Scientist: The target is a TetR-like C-terminal domain-containing protein from Pseudomonas.

Target sequence: MPSTKVTEVGGDRRVLLDVSAWLFSATERHAALTTSFFSGPGQSVILAHLENILIIQVREHYRKQGLYQVEHKRGEAAVRCFVGALIGLWLWWVRHDYPNSAQEMTETFDSLMNNGTWPPANNARQ

Starting minibinder sequence: LRERLERLQRRFRELRRRKPPDERTDLIEALVRFLERLVDDIAAGAPTEDGRVSEGSIRFLFAFVEDAVDEEEAAA

Predicted starting complex, target first:
């Protein structure tokens, strides 16, 4: 099993990116409901459960791809960073009244997960 | 809420029957089960720890899960 040689981003990660595309597109289609949800009470309980569901799903995806090993705390960190980044970007987008399209948000998240969060670093390494 | 949940459950069961299990439908199933729990808790009069799971929050979750089922139905 060449699990240790599979990149953390790539074709196998496309299933996870499809989830992000859905999240952003569904939010855009139901913007008023989403804004109302984040303005109302009870959001923290719902968000905590949604985050946990996503963590479980992403962890299982990593395990099937051989990227998550019990001995490697890095696998758990990667799972939690992926989910945290998705939720964090989503919350920012909603709270700033959707300054970008859902497609732009999907592309931004994909780029950040593939290329890192600090764009100038790649230019410095040309 | 109960009637809306029953319709969503029927749609998801039919979707699951028509296609092999995959990670996407496993995620949708987890979301449907979470929604079932919330609807049951509201029907039983059991508030959340915060006492704040409102009908608005449930409608938000319904809309999102229904969208996910819609997408899978279109792809199937």
């Amino acid at each position: 099993m060449p699990s240790t040689k599979v990149t953390e981003v790539g074709g196998d990660r496309r299933v996870l990116l499809d989830v992000s595309a859905w999240l952003f597109s569904a939010t855009e289609r139901h913007a008023a409901l989403t804004t109302s949800f984040f303005s109302g009470p009870g959001q923290s309980v719902i968000l905590a459960h949604l985050e946990n569901i996503l963590i479980i799903q992403v962890r299982e995806h990593y395990r099937k791809q051989g990227l998550y090993q019990v001995e490697h705390k890095r696998g758990e960190a990667a799972v939690r960073c992926f989910v945290g980044a998705l939720i964090g970007l989503w919350l920012w987008w909603v709270r700033h009244d959707y300054p970008n399209s859902a497609q732009e948000m999907t592309e931004t998240f994909d780029s950040l997960m593939n290329n890192g969060t600090w764009p100038p670093a790649n230019n410095a390494r040309q | 809420l109960r009637e809306r949940l029953e319709r969503l459950q029927r749609r998801f069961r039919e979707l699951r029957r028509r296609k092999p299990p995959d990670e996407r439908t496993d995620l949708i199933e987890a979301l449907v089960r979470f929604l079932e729990r919330l609807v049951d808790d509201i029907a039983a009069g059991a508030p959340t720890e915060d006492g704040r799971v409102s009908e608005g929050s449930i409608r938000f979750l319904f809309a999102f899960v229904e969208d996910a089922v819609d997408e899978e139905e279109a792809a199937a």

Colleague: Every structure and binding outcome here is a prediction from modeled complexes of target and binder, with nothing measured.

Scientist: What does D50Q+D67E do to the starting binder?

Colleague: It is computed to be neutral, so the start remains the best design so far. In the binder's loop, Q50 gives up a hydrogen bond to target S44 and only grazes V45. On helix 3, E67 loses the hydrogen bond to target H30 but keeps the salt bridge with R29, which either acid can supply.

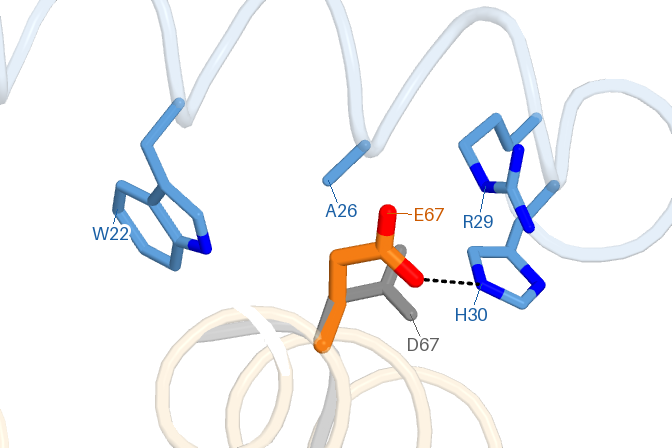
D67E near target W22, A26, R29 and H30, with the old side chain gray, the new one orange and target residues blue. These views use one predicted model apiece and draw its polar contacts as dashes; a bond that most other predictions lack is treated as absent in the text.

Scientist: How about F34D+D67H?

Colleague: That is computed to be strongly unfavorable, and no reliable pose emerges. Binder F34, on helix 2, originally lies against target I46, H49 and I53. The variant replaces that ring with a small acid and also removes the negative charge facing target R29, so I cannot separate the effects.

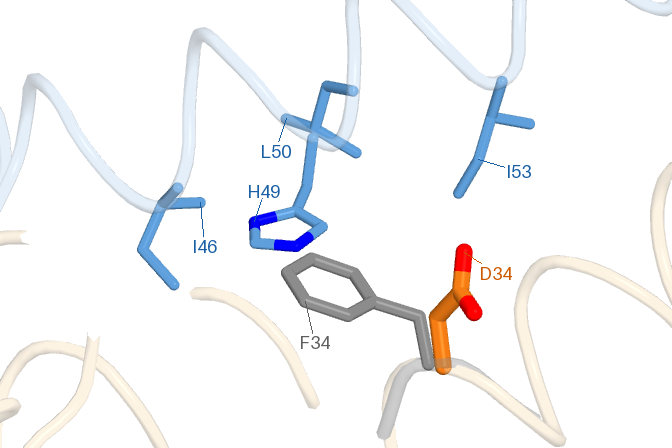
F34D, laid onto the earlier design's pose, with target I46, H49, L50 and I53.

Scientist: And L31M+F64S?

Colleague: The computed effect is highly unfavorable, with the binder's placement uncertain. In the start, binder L31 on helix 2 touches target I53, while F64 on helix 3 covers target W22, L23, A26 and T27. A small polar serine would probably leave that patch uncovered, though M31 may contribute too.

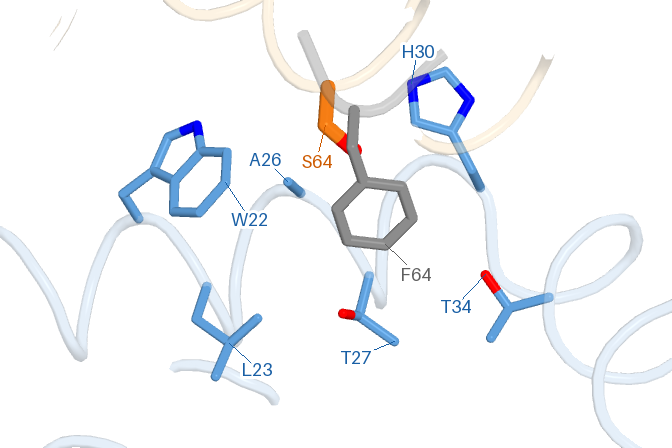
F64S with target W22, L23, A26, T27, H30 and T34.

Scientist: What happens with R24M+L27R?

Colleague: It is computed to be very unfavorable, leaving no trustworthy complex. Both positions are on binder helix 2, where R24 only brushes the target and L27 rests on target V19. Putting a charge against that nonpolar side chain is a plausible cause, but it is not isolated.

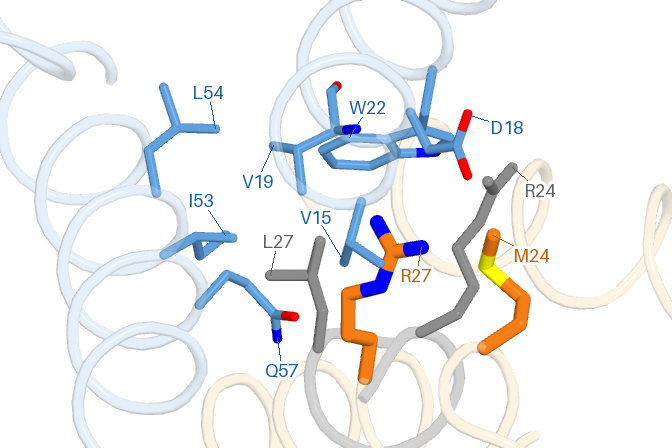
L27R and R24M with target V15, D18, V19, W22, I53, L54 and Q57.

Scientist: What about L31K+S57T?

Colleague: This variant is computed to be strongly unfavorable. Binder K31 keeps target I53, reaches W22 and hydrogen-bonds to Q57, while position 57, on helix 3, moves from target F37 to I46. The whole pose shifts, pulling binder L27 off target V19 and binder F34 off target I46. The new contacts, including a salt bridge from binder D26 to target K64, apparently cannot repay the lost packing.

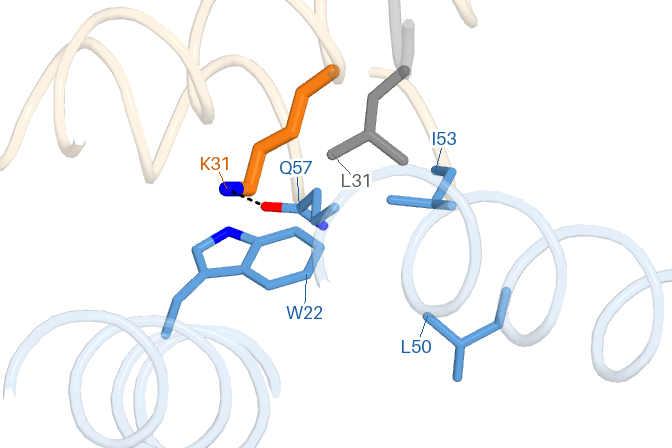
L31K with target W22, L50, I53 and Q57.

Scientist: How does S57V+D67W fare?

Colleague: The computed change is heavily unfavorable, and the model finds no dependable arrangement. Valine puts a branched, nonpolar group where binder S57 meets target F37, and tryptophan cannot reproduce the salt bridge from binder D67 to target R29. Either could be responsible.

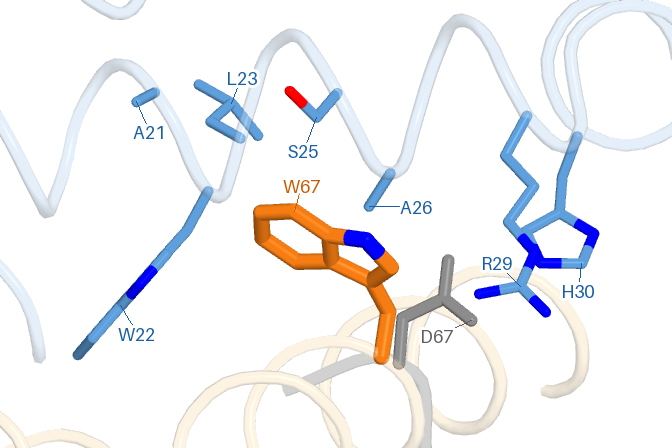
D67W with target A21, W22, L23, S25, A26, R29 and H30.

Scientist: And E49M+F60L?

Colleague: It is computed to make little difference, so neither substitution is kept. Binder E49, in the loop, has no stable contact, whereas M49 reaches target V45 and H49. On helix 3, L60 keeps target T34 and F37 and adds L33, but loses the phenylalanine's reach to W90. The gains and losses may cancel.

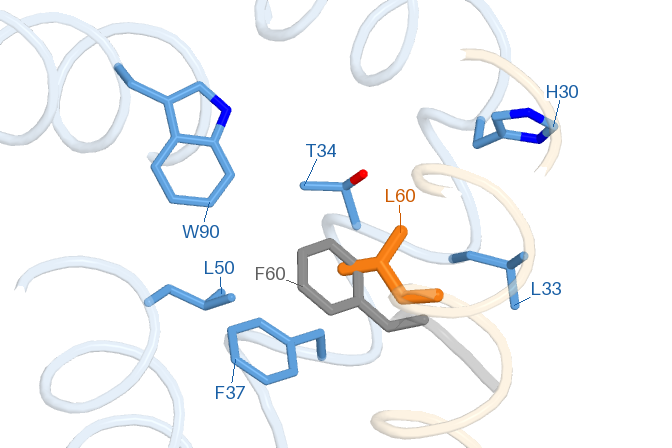
F60L with target H30, L33, T34, F37, L50 and W90.

Scientist: What comes of S57L+F60Y?

Colleague: The pair is computed to be unfavorable. Binder L57 adds target I46, and Y60 adds target L33, F38 and a hydrogen bond to T34 while losing W90. Elsewhere, binder L38, A63 and D67 lose their packing against target I46, H30 and A26, respectively. The bulkier pair may disturb how the helices sit.

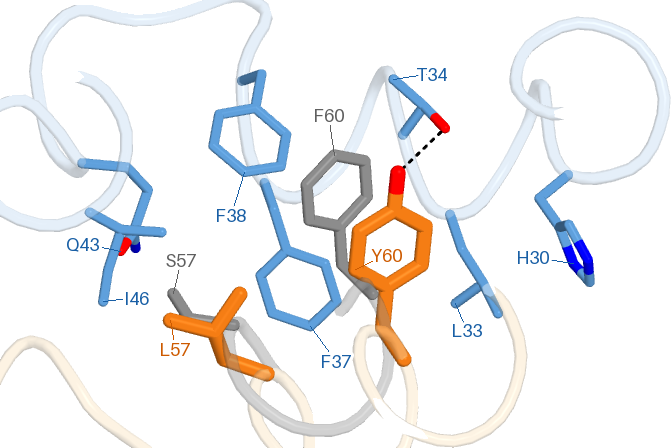
F60Y and S57L with target H30, L33, T34, F37, F38, Q43 and I46.

Scientist: What about F60W+F64M?

Colleague: This is computed to be favorable and becomes the best design so far. Binder W60 keeps target T34, F37 and W90, adds L33 and I46, and hydrogen-bonds to T34. Its broad ring and NH group seem suited to a nonpolar pocket containing a threonine. Flexible M64 covers the same patch as the phenylalanine and adds a backbone hydrogen bond with target W22. Binder S57 also gains a hydrogen bond to the target's P41 backbone, and binder E71 one to target S25. The credit belongs to the pair.

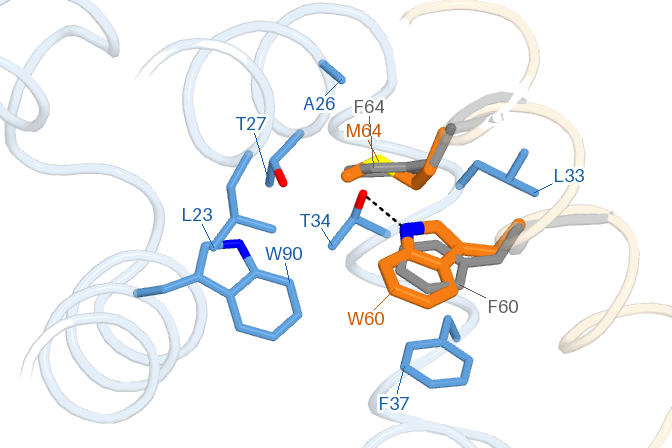
F60W and F64M with target L23, A26, T27, L33, T34, F37 and W90.

Scientist: Building on that, what does R52K+D67E do?

Colleague: Its computed effect is neutral, and it is not carried forward. In the binder's loop, either basic residue merely skims the target around G42. Binder E67 preserves the salt bridge with target R29 and the hydrogen bond to H30, suggesting that this site tolerates a longer acid.

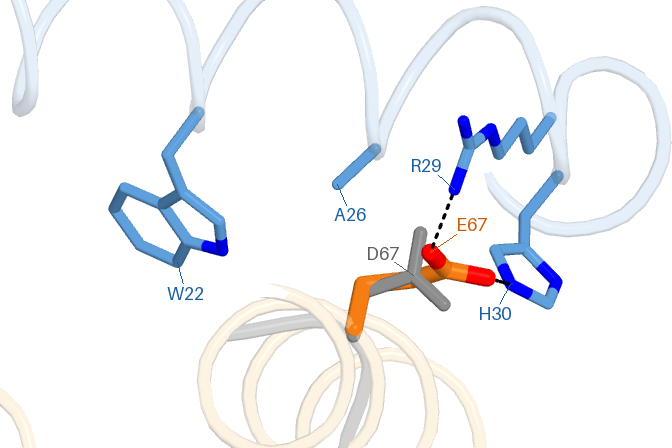
D67E with target W22, A26, R29 and H30.

Scientist: And R24W+L31Y?

Colleague: That is also computed to be neutral, so the best design so far stands. Binder W24 settles against target D18, V19 and W22, where arginine made little contact. Binder Y31 keeps target W22 and I53 and adds L50, hydrogen-bonding to its backbone, while binder E71 loses target S25. The rings fit, but the contacts do not explain why they bring no gain.

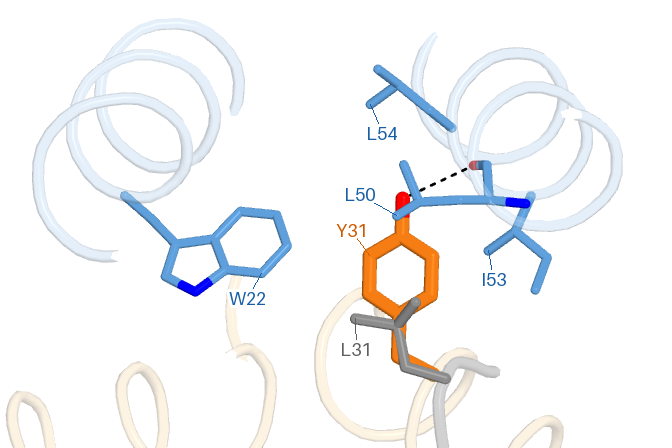
L31Y with target W22, L50, I53 and L54.

Scientist: How about W60M+A63L?

Colleague: It is computed to be strongly unfavorable. Binder M60 retains target L33, T34 and F37 but loses I46, W90 and the hydrogen bond to T34. Nearby, binder L63 keeps target H30 and adds L33, while binder M64 loses target T27. A less filled pocket may be the cost, but the earlier L60 variant was neutral without reaching W90, so the added bulk at 63 could matter too.

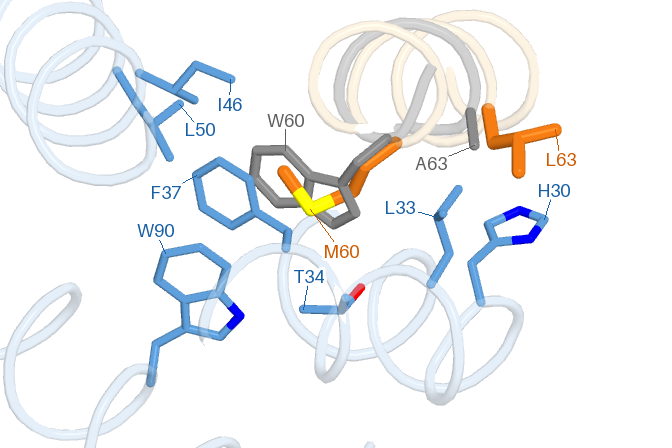
W60M and A63L with target H30, L33, T34, F37, I46, L50 and W90.

Scientist: What happens with F34D+D50R?

Colleague: The computed outcome is essentially unchanged, and the variant is set aside. Binder D34 loses target I46 but stays against H49 and I53, now hydrogen-bonding to the histidine. Binder R50 lets go of target V45, while binder L61 picks up target I46, perhaps compensating for the missing ring. So F34D is tolerable here, although both its companion substitution and the background differ from its earlier appearance.

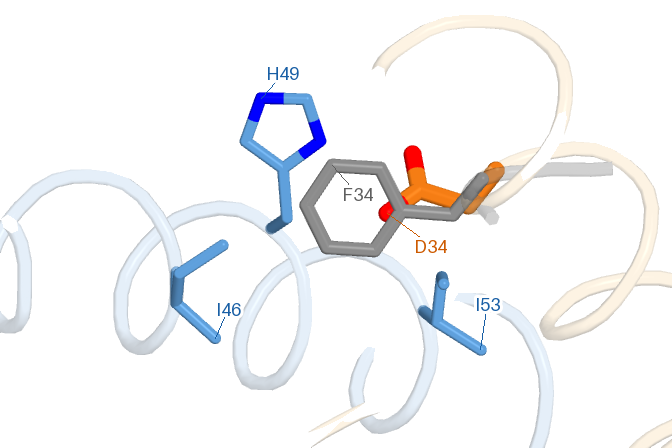
F34D with target I46, H49 and I53.

Scientist: And R24I+L27S?

Colleague: This one is computed to be unfavorable. Binder I24 gains packing against target V15 and D18. Binder S27 stays beside target Q57 and hydrogen-bonds to it, but no longer reaches V19. I infer that the polar contact is a poor exchange for leucine's nonpolar one, though I24 could share the blame.

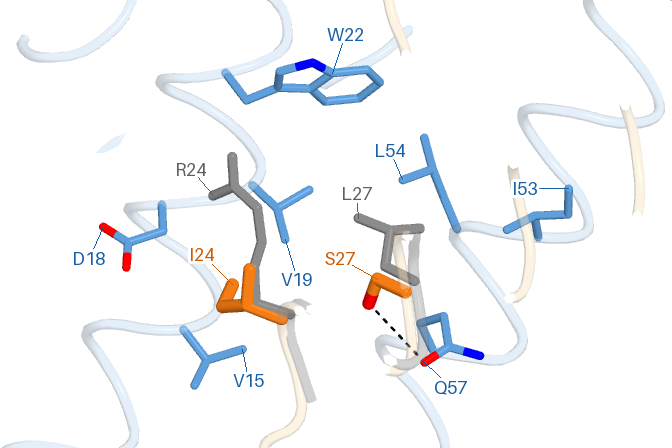
L27S and R24I with target V15, D18, V19, W22, I53, L54 and Q57.

Scientist: What does E23M+R24Q do?

Colleague: It is computed to be favorable, and both substitutions join the best design so far. On helix 2, binder E23 touches target V15 and H61, with a hydrogen bond to H61 and a salt bridge to K64. M23 gives up those polar bonds, keeps the packing and extends it to target L16, V19, Q57 and V58. Binder L27 also gains target W22 and L54. Filling this largely nonpolar groove probably helps, although Q24, which hardly meets the target, may contribute indirectly.

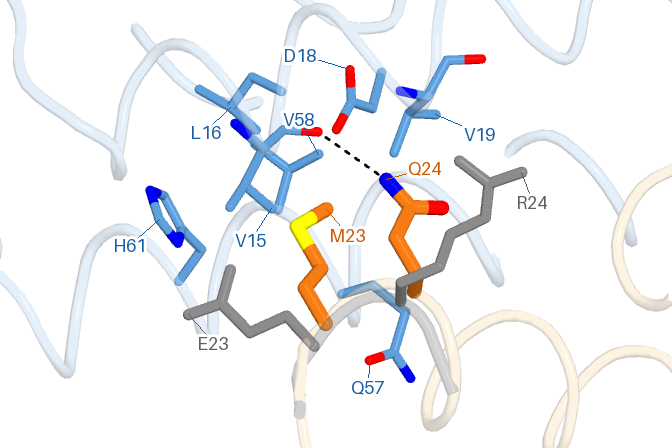
E23M and R24Q with target V15, L16, D18, V19, Q57, V58 and H61.

Scientist: From there, how does L27K+S57L fare?

Colleague: The result is computed to be very unfavorable, without a credible pose. Lysine brings a charge to where binder L27 nestles among target V19, W22, L54 and Q57. Leucine removes the hydroxyl of binder S57, which hydrogen-bonds to the target's P41 backbone. Both plausibly hurt.

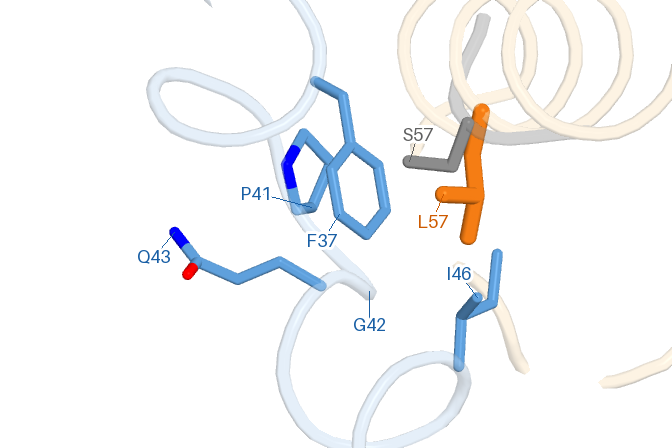
S57L, laid onto the earlier design's pose, with target F37, P41, G42, Q43 and I46.

Scientist: What about A30S+S57Q?

Colleague: It is computed to be neutral and is not kept. On helix 2, binder S30 retains alanine's contact with target I53 and adds a hydrogen bond to target Q57. The binder's own Q57 exchanges the P41 hydrogen bond for bonds to the target backbone at F37, G40 and G42. Binder F34 loses target I53 and binder W60 loses target I46, which may offset those gains.

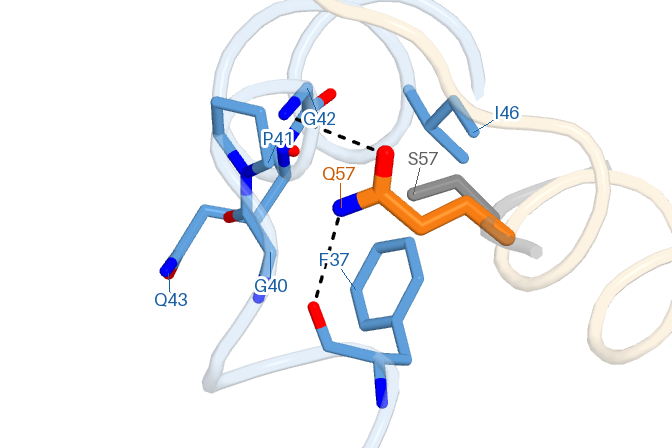
S57Q with target F37, G40, P41, G42, Q43 and I46.

Scientist: And Q24E+S57Q?

Colleague: Again the computed effect is neutral, leaving the best design so far unchanged. Binder Q57 makes the same backbone hydrogen bonds, but binder E24 sits near the like charge of target D18. Binder M23, L27 and W60 lose target V19, W22 and I46, respectively. Glutamine seems acceptable at 57, with no sign of a net benefit.

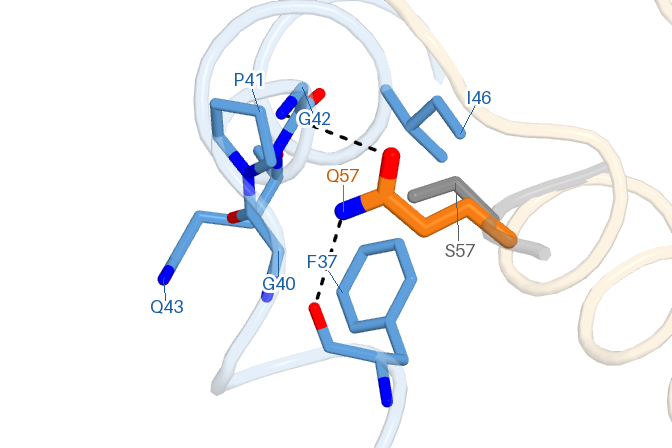
S57Q with target F37, G40, P41, G42, Q43 and I46.

Scientist: What does M23E+M64F do?

Colleague: Restoring those starting residues is computed to be unfavorable. Binder E23 regains hydrogen bonds with target H61 and Q57 but loses the packing against L16, V19, Q57 and V58. Binder F64 loses target L23 and the backbone hydrogen bond with W22. Since binder Q24 and W60 remain, at least one methionine appears to matter, though I cannot say which.

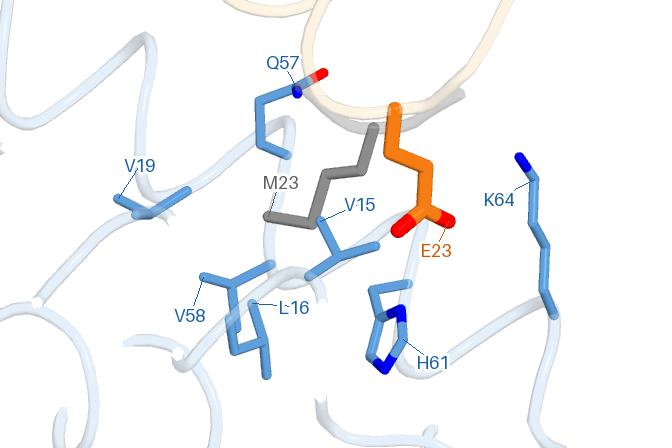
M23E with target V15, L16, V19, Q57, V58, H61 and K64.

Scientist: Which design comes out best overall?

Colleague: The one carrying E23M+R24Q+F60W+F64M. Its predicted binding is far more favorable than the start's, and its interface is modeled with confidence.

Its sequence: LRERLERLQRRFRELRRRKPPDMQTDLIEALVRFLERLVDDIAAGAPTEDGRVSEGSIRWLFAMVEDAVDEEEAAA

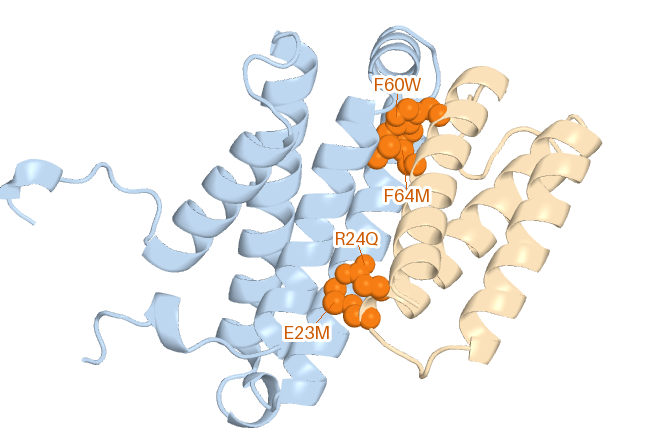
The whole final complex, with the target pale blue, the binder pale orange and the side chains that differ from the start as orange spheres.

Scientist: So what does this target want from a binder?

Colleague: The predictions favor nonpolar packing from two binder helices. On helix 2, that means methionine at 23 in the groove around target V15, L16, V19 and V58, with leucine at 27 against target V19, W22 and L54. On helix 3, they favor tryptophan at 60 between target T34, F37 and W90, together with methionine at 64 over target W22, L23, A26 and T27.

Around that core, they favor an acid at binder 67 facing target R29, and serine or glutamine at binder 57 to hydrogen-bond with the target's backbone near P41. Binder positions 24, 34, 49, 50 and 52 look more tolerant, and 31 accepts leucine or tyrosine.

The predictions disfavor variants with a charged or small polar residue at binder 27, lysine or methionine at 31, threonine, valine or leucine at 57, methionine at 60 with leucine at 63, serine at 64, or no acid at 67. Because the substitutions come in pairs, each individual preference is an inference. Extra contacts alone are no guarantee of better predicted binding, especially when they displace existing packing.